Antibody Fv mutants against a Pseudomonadota NIPSNAP domain-containing protein

Target, a NIPSNAP domain-containing protein from Pseudomonadota: MIVEMRTYSLTPGSVSKWLRLYEEKGFPVHKEILGNLIGYFHTEIGDVNEVIHMWGYESFEDRQQRRAQLAKHADWQAFLADALPILQTQQIKILSCATFSPIR

Starting Fv, with each chain numbered straight along its sequence: VH: EVKLQQSGAELVKPGASVKLSCTASGFTITDFFIHWVKQRPGQGLEWIGRILLSRGDLKYDPKFQGKATITVDMYSNIAYLRLTSLTSEDTAVYYCGRYGGSVKKSLWGAGTTVTVSS VL: DIELTQSPSSVPVTLGESVSISCRSSTSLVEGFGIAEIYWFLQRPGQSPQLLIYYTPFRASGVSDRFSGSGSGTDFTLRISRVEAGDFGVYYCLQGSDSPSTFGSGTKLEIK

The two are predicted to dock like this:
């Protein structure tokens, strides 16, 4: 399993708005298509106005196919129309699991 | 009303440096991506780089590394583009623009013409 | 660097017609929610660029629904329905998916 960690910086004061919007409009289709949510977090101390979420995939090809499906989906595009104005930056890391990790 | 106001035209000699300004009104410049774009006479748009100071995001096209320096003065709400070791290839209009990130609309300066002439 | 090639380089159009402009990437554009970070700008003669489309299909605020963007992978399209006098100028695509950002070669829309 490979793990994609996505870190989004949001406009100041927008975390609650982002989480509400995502739960209502984004999460259902996101979860259905990607399938393996590891966790979804927001920063409490440090770089506030930030969300961090992680998804597991079988391979790089599995990730590519699932994200291509997501990109075409009308519900996902409708979510993005409302969500992108809140998003300032994004960072992406593709991770390998350590042998002792409970998620591997 | 939000706006970006760019400094006036510059006539400079080869080998000199110039510093172009882009003053933001109606918004805090450090909270948005500010991009610098070059357009040579009769040619297309060329991306120089961007800055989002509040996040420490500063990126350049490698072609402009060593040529261009992007900075922001948060107290005056001004973005700067400094060009060094000027040659005739630096003769162009330079635009600053706010787009990407959290905005659904672009905002652009009117452009600053830099002419490098012996 | 990712190279964006636009076609056609110039297209004469009669008012009221529809036109499509192509932007092709030298490599597949990925990331950003599974949607490519493709922008489309219009530069009218003597003016600064104006954003029309961001993140491939999304219209910028205040942009007419006559403009639509589409595409994925390496192929992206801007469609303009019912061309109006204010639509003439040079159209540029821009990718933000990979650093450095790169502009397309430009497409001039001109009156027939």
């Amino acid at each position: 399993m490979i793990v994609e960690m996505r870190t989004y910086s949001l406009t100041p004061g927008s975390v609650s708005k982002w989480l509400r919007l995502y739960e209502e409009k984004g999460f259902p289709v996101h979860k259905e298509i990607l399938g393996n949510l590891i966790g979804y977090f927001h920063t409490e101390i440090g770089d506030v106005n930030e969300v961090i979420h992680m998804w597991g995939y079988e391979s790089f090809e599995d990730r590519q196919q699932r994200r291509a499906q997501l990109a075409k989906h009308a519900d996902w595009q409708a979510f993005l129309a409302d969500a992108l104005p809140i998003l300032q930056t994004q960072q992406i890391k593709i991770l390998s699991c350590a042998t002792f990790s409970p998620i591997r | 009303e939000v706006k970006l106001q760019q400094s006036g035209a510059e006539l400079v000699k080869p080998g000199a440096s110039v510093k172009l300004s882009c003053t933001a009104s109606g918004f805090t410049i450090t909270d948005f991506f500010i991009h610098w774009v070059k357009q040579r006479p009769g040619q297309g748009l060329e991306w120089i780089g961007r800055i989002l100071l509040s996040r420490g995001d500063l990126k350049y096209d490698p072609k402009f590394q060593g040529k261009a320096t992007i900075t922001v003065d948060m107290y005056s709400n001004i973005a700067y583009l400094r060009l060094t070791s000027l040659t005739s290839e630096d003769t162009a209009v330079y635009y600053c623009g706010r787009y990407g990130g959290s905005v659904k609309k672009s905002l652009w300066g009117a452009g600053t013409t830099v002419t490098v002439s012996s | 660097d990712i190279e964006l090639t636009q076609s056609p380089s110039s297209v004469p159009v009669t008012l009221g017609e529809s036109v499509s402009i192509s932007c092709r990437s030298s490599t597949s554009l990925v990331e950003g929610f599974g949607i490519a970070e493709i922008y489309w700008f219009l530069q009218r003669p003597g003016q600064s660029p104006q954003l029309l489309i961001y993140y491939t299909p999304f219209r910028a605020s205040g942009v007419s629904d006559r403009f639509s963007g589409s595409g994925s992978g390496t192929d992206f399209t801007l469609r303009i329905s019912r061309v109006e006098a204010g639509d003439f100028g040079v159209y540029y695509c821009l990718q933000g998916s990979d650093s450095p950002s790169t502009f397309g070669s430009g497409t001039k829309l001109e009156i027939k």

All structures and binding outcomes described here were computed, not measured in the laboratory.

1. The first mutant carried a G to F substitution at heavy position 101, in CDR-H3. The starting Fv was the parent, and its complex with the target was not modelled reliably enough to say what G101 touched. Predicted binding was essentially unchanged, and the parent was kept. The mutant's pose was just as uncertain, so no contact could be given for F101. Phenylalanine brought a large aromatic ring where glycine had no side chain, but nothing in the model showed what that ring did.

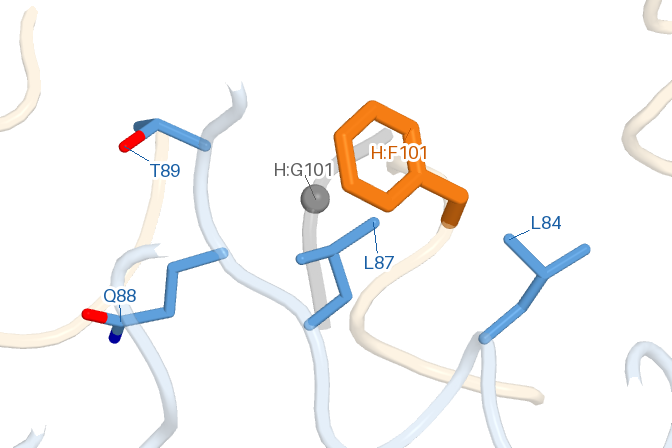
Heavy G101F in close-up, with the old side chain in gray, the new one in orange and target residues L84, L87, Q88 and T89 in blue. The close-ups each come from a single predicted structure, whose polar contacts are dashed; the text counts only contacts that most of the models share.

2. Two light-chain substitutions were made together: F to L at position 33 in CDR-L1, and Y to L at position 55 in CDR-L2. The contacts of both old residues were unknown, since the parent still lacked a dependable pose. This mutant was predicted to bind worse, so neither substitution was carried forward. The new leucines could not be placed with confidence either. Both changes replaced an aromatic ring with a smaller aliphatic chain, and loss of aromatic surface may have been the cost, but the pair did not show which position mattered.

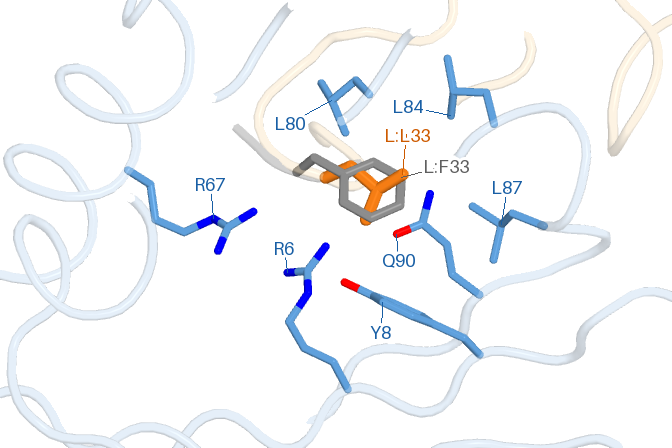
Light F33L, with target residues R6, Y8, R67, L80, L84, L87 and Q90 drawn.

3. The next mutant combined D to A at heavy position 31, in CDR-H1, with G to E at light position 34, in CDR-L1. Again, the contacts of the old residues could not be assigned. One substitution removed a negative charge and the other added one. Predicted binding was about the same as the parent's, and the parent stayed as it was. With no trustworthy pose for the mutant, there was no telling whether both changes were neutral or whether two effects cancelled.

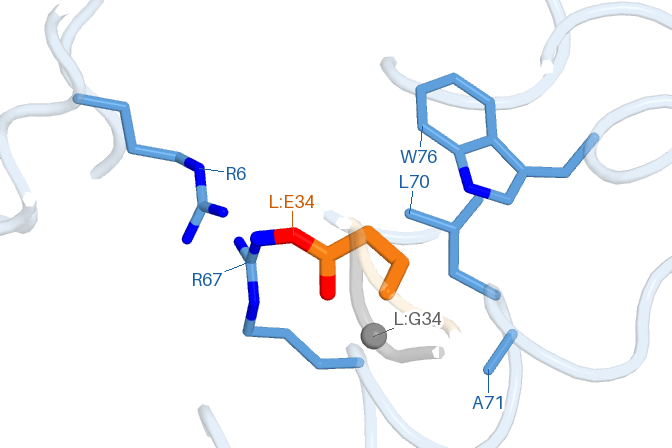
Light G34E, with target residues R6, R67, L70, A71 and W76 drawn.

4. At heavy position 104, in CDR-H3, K was changed to W. What K104 touched in the parent was not known. The substitution left predicted binding much where it had been and was not adopted. It exchanged a flexible, positively charged side chain for a bulky aromatic one, yet W104 could not be placed reliably, so the contacts did not explain the result.

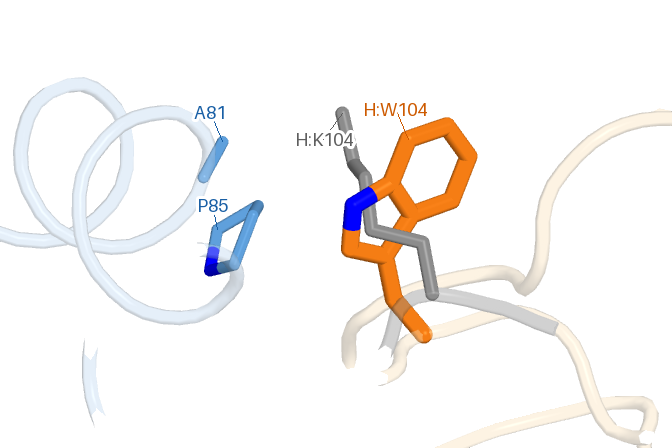
Heavy K104W, with target residues A81 and P85 drawn.

5. Light position 31, in CDR-L1, went from E to D. The old glutamate had no assignable contact. Predicted binding was improved, and D31 became part of the parent. The new aspartate came just within reach of target Q90. Both residues are negatively charged and differ only in length, so the shorter side chain probably suited this spot better.

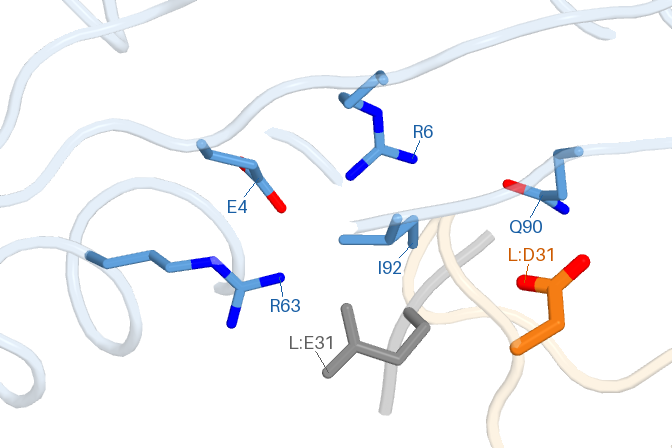
Light E31D, with target residues E4, R6, R63, Q90 and I92 drawn.

6. S was changed to G at heavy position 102, in CDR-H3. In the parent, S102 hydrogen-bonded to target T11 and Q88 and lay against T11. The mutant was predicted to bind better than the parent and replaced it. G102 formed a hydrogen bond between its own backbone and that of target L87. Elsewhere, light D31 now hydrogen-bonded to Q90, while light F58 lost its contact with Q77. Without a side chain, glycine may have let the loop settle more closely against the target, which would fit the exchange of side-chain contacts for a backbone one.

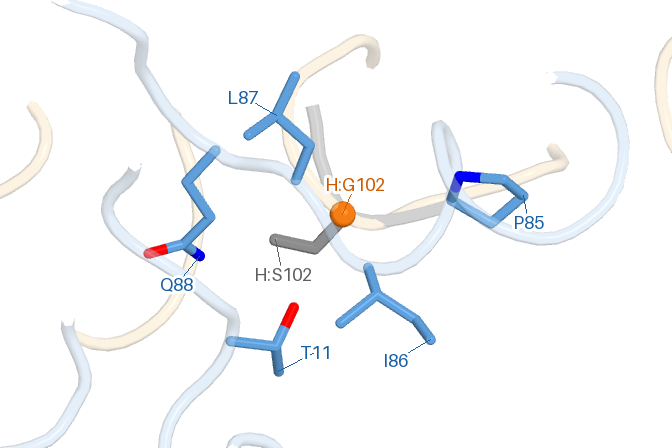
Heavy S102G, with target residues T11, P85, I86, L87 and Q88 drawn.

7. Two glycines were replaced at once: G to A at heavy position 102, and G to F at light position 32, in CDR-L1. Heavy G102 held its backbone bond with target L87, and the backbone of light G32 hydrogen-bonded to target R6 and R67. Predicted binding was reduced, and both glycines were retained in the parent. A102 kept the backbone bond with L87. F32 lay against L84, L87 and Q90, but the hydrogen bonds from position 32 were gone. The bulk of phenylalanine may have displaced that backbone, though the pair did not settle how much each substitution cost.

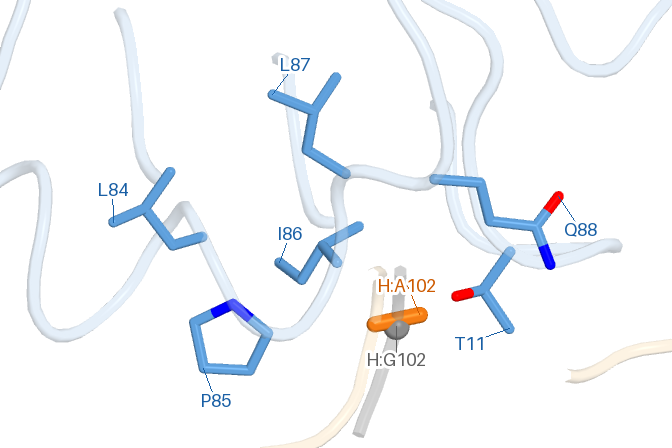
Heavy G102A, with target residues T11, L84, P85, I86, L87 and Q88 drawn.

8. This mutant joined R to I at heavy position 55, in CDR-H2, with Y to K at light position 54, a framework residue beside CDR-L2. R55 rested against target S9, and Y54 made light contact with A81, L84 and P85. The mutant was predicted to bind far worse, and the parent was left alone. Its pose was no longer dependable, so the new residues had no contacts to report. Isoleucine lacks arginine's charge and lysine lacks tyrosine's ring; either loss could have contributed, and the large drop could not be divided between them.

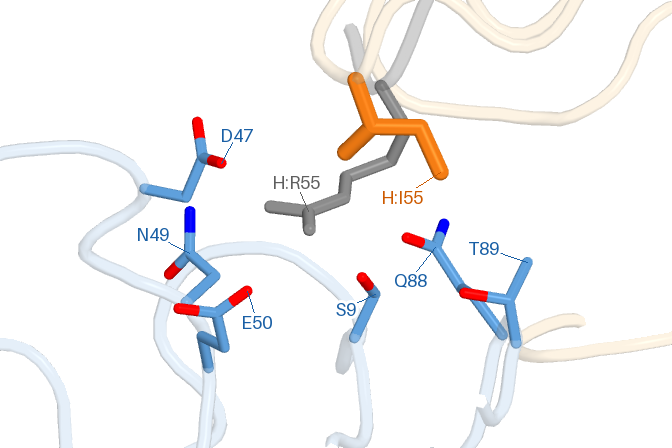
Heavy R55I, with target residues S9, D47, N49, E50, Q88 and T89 drawn.

9. At light position 57, in CDR-L2, P was changed to L. P57 had no lasting contact with the target. The mutant was predicted to be the better binder, and L57 was carried forward. The leucine only grazed target Q77, but its neighbor, light F58, regained its packing against the same glutamine. Leucine's longer, more flexible side chain may have helped this loop meet the target, although the new contacts were modest.

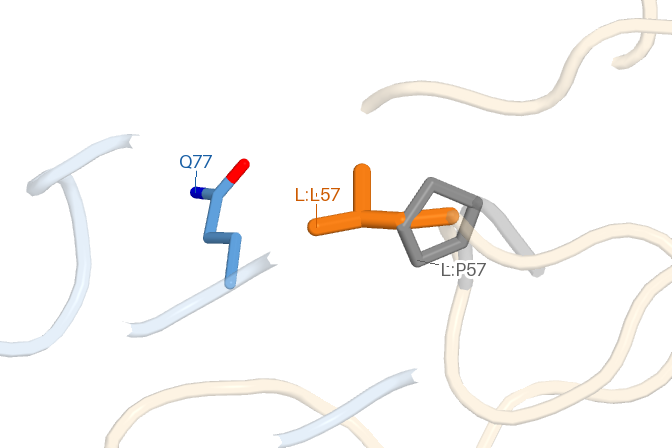
Light P57L, with target residue Q77 drawn.

10. F was changed to G at heavy position 33, in CDR-H1. The phenylalanine had packed against target Q88. Removing it left predicted binding about the same, and the parent kept its phenylalanine. G33 made no steady contact, as expected for a residue without a side chain. The packing on Q88 therefore seemed to be worth little here, though the model did not show what made up for it.

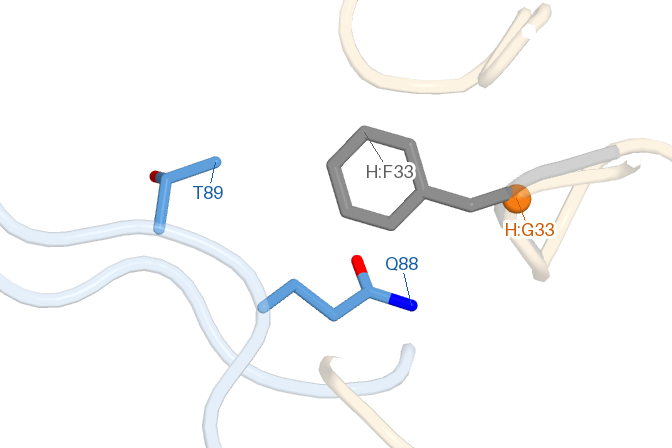
Heavy F33G, with target residues Q88 and T89 drawn.

11. Heavy position 55 was revisited, this time with R to K. In the parent, R55 again lay against target S9. There was no real change in predicted binding, and arginine stayed in place. K55 hydrogen-bonded to S9. Both side chains are long and positively charged, which probably explains why one could stand in for the other.

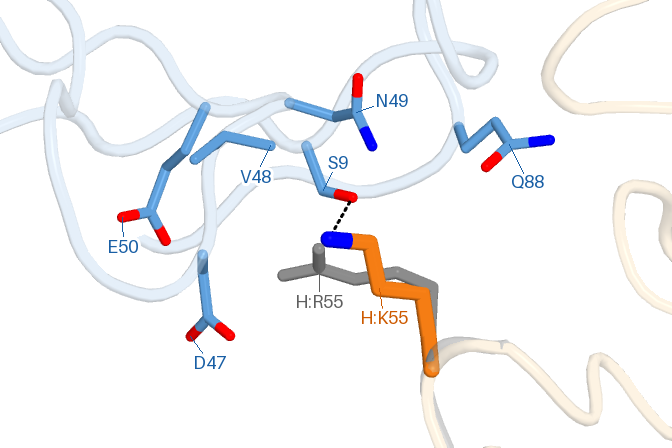
Heavy R55K, with target residues S9, D47, V48, N49, E50 and Q88 drawn.

12. Heavy position 101 also came up again, now as G to K. G101 had only slight contact with target L87 and Q88. Binding was predicted to improve, and K101 entered the parent. The lysine packed along Q88, while the backbone of light G32 lost its hydrogen bond to R67. Lysine's long side chain offered Q88 more surface than glycine could, a likely source of the gain. The earlier phenylalanine at this position had made no difference, but it was tried in a parent without a reliable pose, so the two results were hard to compare.

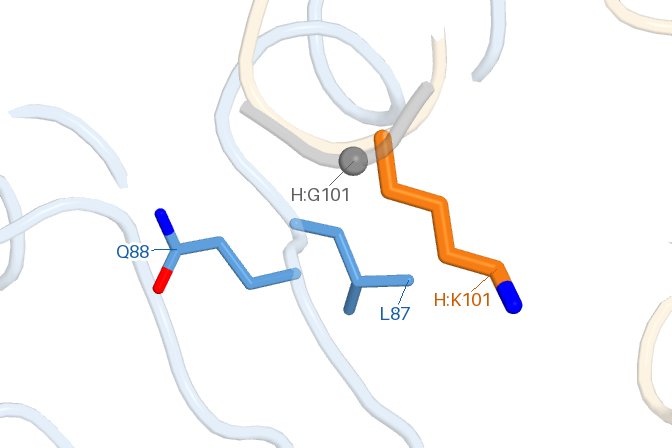
Heavy G101K, with target residues L87 and Q88 drawn.

13. Two more CDR-H3 substitutions were made together: Y to F at heavy position 99 and V to I at heavy position 103. Y99 had no steady contact with the target, and V103 shared a backbone-to-backbone hydrogen bond with target P85. The double mutant was predicted to bind better, so both changes were carried forward. F99 still touched nothing steadily and I103 kept the bond with P85, while the backbone of heavy G102 lost a hydrogen bond to T11. The contacts did not account for the gain, and neither substitution could be given the credit.

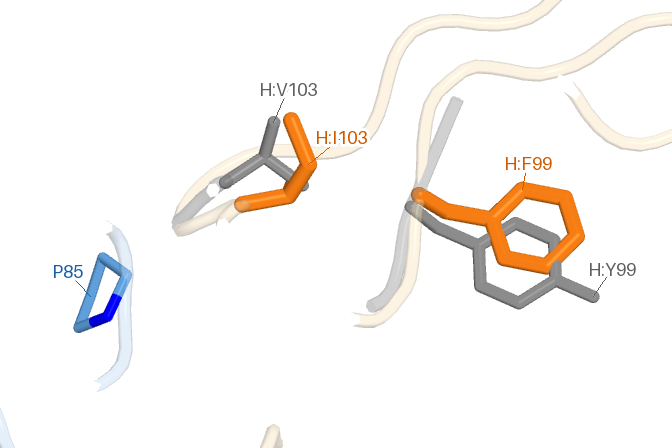
Heavy Y99F and V103I, with target residue P85 drawn.

14. F to E at heavy position 33 was paired with Y to M at light position 54. F33 had packed on target Q88. The side chain of Y54 hydrogen-bonded to the backbone of A81, and the residue also packed on P85. Predicted binding was greatly reduced, and the parent remained unchanged. E33 made no lasting contact and M54 only brushed P85. The backbone of light G32 gained a hydrogen bond to R67, but light D31 lost its bond to Q90. Since glycine had been tolerated at heavy 33, much of the harm may have come from losing the tyrosine's hydroxyl and ring, though glutamate's charge could not be excluded.

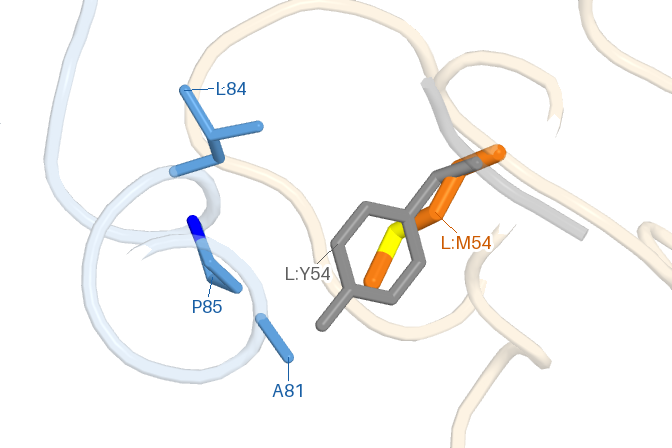
Light Y54M, with target residues A81, L84 and P85 drawn.

15. The next mutant had G to R at light position 32 and Y to V at light position 54. The backbone of G32 hydrogen-bonded to target R6, while Y54 made the same contacts with A81 and P85 as before. This pair was predicted to bind much worse than the parent and was dropped. Neither new residue could be placed reliably. An arginine at position 32 would have put a positive charge near the target's own R6, a plausible source of repulsion, but the loss of Y54 may have mattered as much.

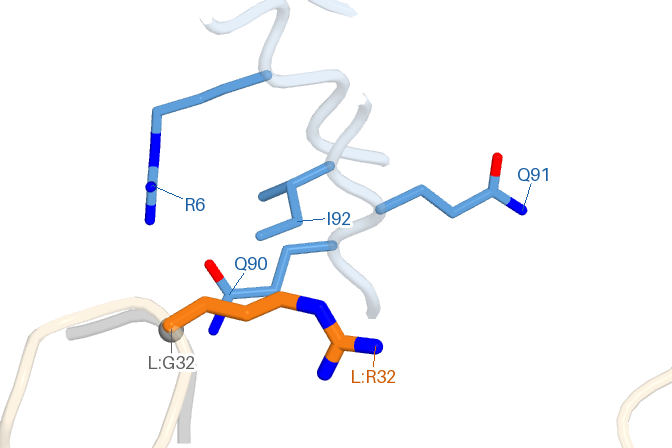
Light G32R, with target residues R6, Q90, Q91 and I92 drawn.

16. G to A at light position 32 was combined with L to D at light position 57. G32 still had its backbone bond to target R6, and L57 lay at the edge of Q77. Predicted binding fell sharply, and the parent kept both of its residues. A32 barely met Q90, and D57 had no steady contact. Heavy G102 regained a backbone hydrogen bond to T11, but three other contacts disappeared: the salt bridge from heavy K104 to D82, the bond from light D31 to Q90, and the bond from light Y54 to the backbone of A81. Aspartate's charge may have suited position 57 less well than leucine, but the two substitutions were not separated.

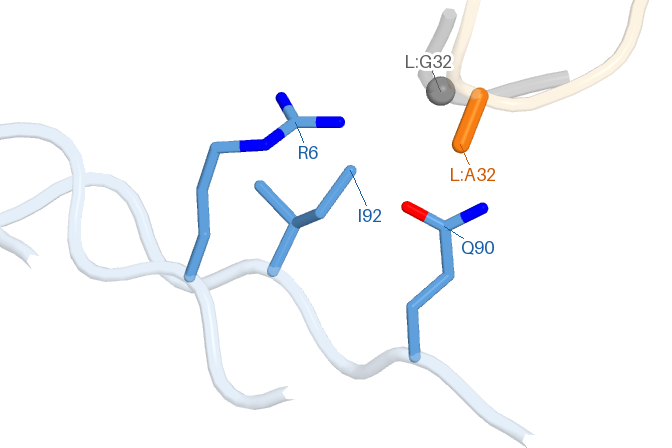
Light G32A, with target residues R6, Q90 and I92 drawn.

17. Light position 33 was changed from F to P. In the parent, F33 packed against target Y8, L80, L84, L87 and Q90. The mutant was predicted to bind worse, and phenylalanine was retained. P33 reached only L80. Light I35 also came to rest on L80 and the backbone of light G32 gained a bond to R67, but the bond from light D31 to Q90 was lost. Proline is smaller and has no aromatic ring, so it probably could not fill the space that phenylalanine had occupied.

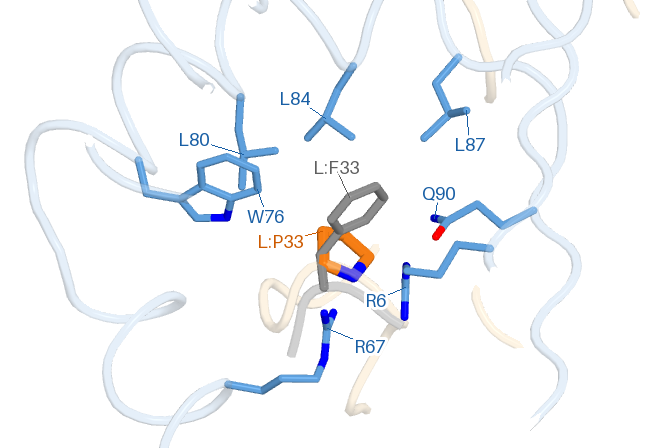
Light F33P, with target residues R6, R67, W76, L80, L84, L87 and Q90 drawn.

18. F to L at light position 33 was made alongside Y to I at light position 55. F33 had the broad contacts just described, and Y55 packed on target L84. Predicted binding was far worse, and neither substitution was kept. L33 touched only Q90, whereas I55 still packed on L84. The backbone of light G32 gained a bond to R67, but the contacts of heavy K104 with D82, light D31 with Q90 and light Y54 with A81 were lost. The smaller side chain at position 33 was a likely contributor, although the pair left the share of position 55 open.

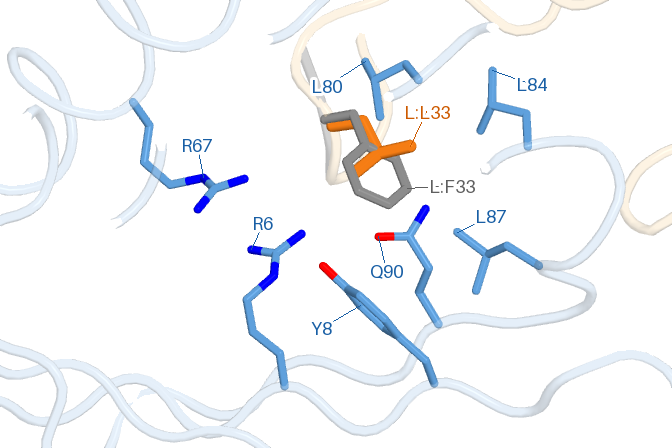
Light F33L, with target residues R6, Y8, R67, L80, L84, L87 and Q90 drawn.

The best design overall was the mutant from paragraph 13. It differed from the starting Fv by heavy Y99F, G101K, S102G and V103I and light E31D and P57L, and it was predicted to bind far better than that start.

Best design: VH: EVKLQQSGAELVKPGASVKLSCTASGFTITDFFIHWVKQRPGQGLEWIGRILLSRGDLKYDPKFQGKATITVDMYSNIAYLRLTSLTSEDTAVYYCGRFGKGIKKSLWGAGTTVTVSS VL: DIELTQSPSSVPVTLGESVSISCRSSTSLVDGFGIAEIYWFLQRPGQSPQLLIYYTLFRASGVSDRFSGSGSGTDFTLRISRVEAGDFGVYYCLQGSDSPSTFGSGTKLEIK

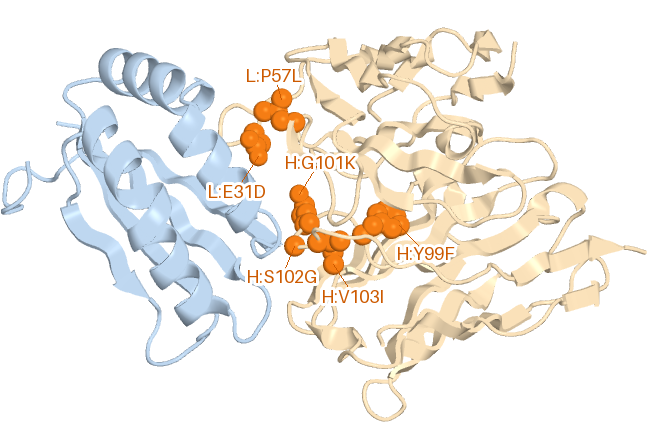
The whole final complex, with the target in pale blue, the binder in pale orange and the side chains that differ from the start shown as orange spheres.

What this target wants from a binder

The predictions favored an aromatic side chain at light position 33, facing the target's greasy patch of Y8, L80, L84 and L87. Proline alone was worse there, and leucine did poorly in both pairs that contained it. Tyrosine suited light 54, where it reached the A81 backbone and P85; lysine, methionine and valine all appeared in much weaker mutants, though always beside another change. Light Y55 and F58 added contacts around L84, but neither was tested alone.

Light 31 favored a short acidic residue near Q90. Light 32 was best left as glycine: alanine, phenylalanine and arginine all came with losses, though never on their own. Leucine was preferred to proline at light 57, and aspartate there was doubtful.

In the heavy chain, glycine was preferred to serine at 102, where the backbone met L87. Lysine was favored over glycine at 101, beside Q88. A long, positively charged residue suited 55, near S9, while isoleucine there was suspect. K104 paired with D82 in the final model, but its only substitution was made before the pose was reliable, so its importance remained uncertain. Heavy 33 tolerated the loss of its ring, although a negative charge there was a risk. The joint gain from F99 and I103 remained unexplained.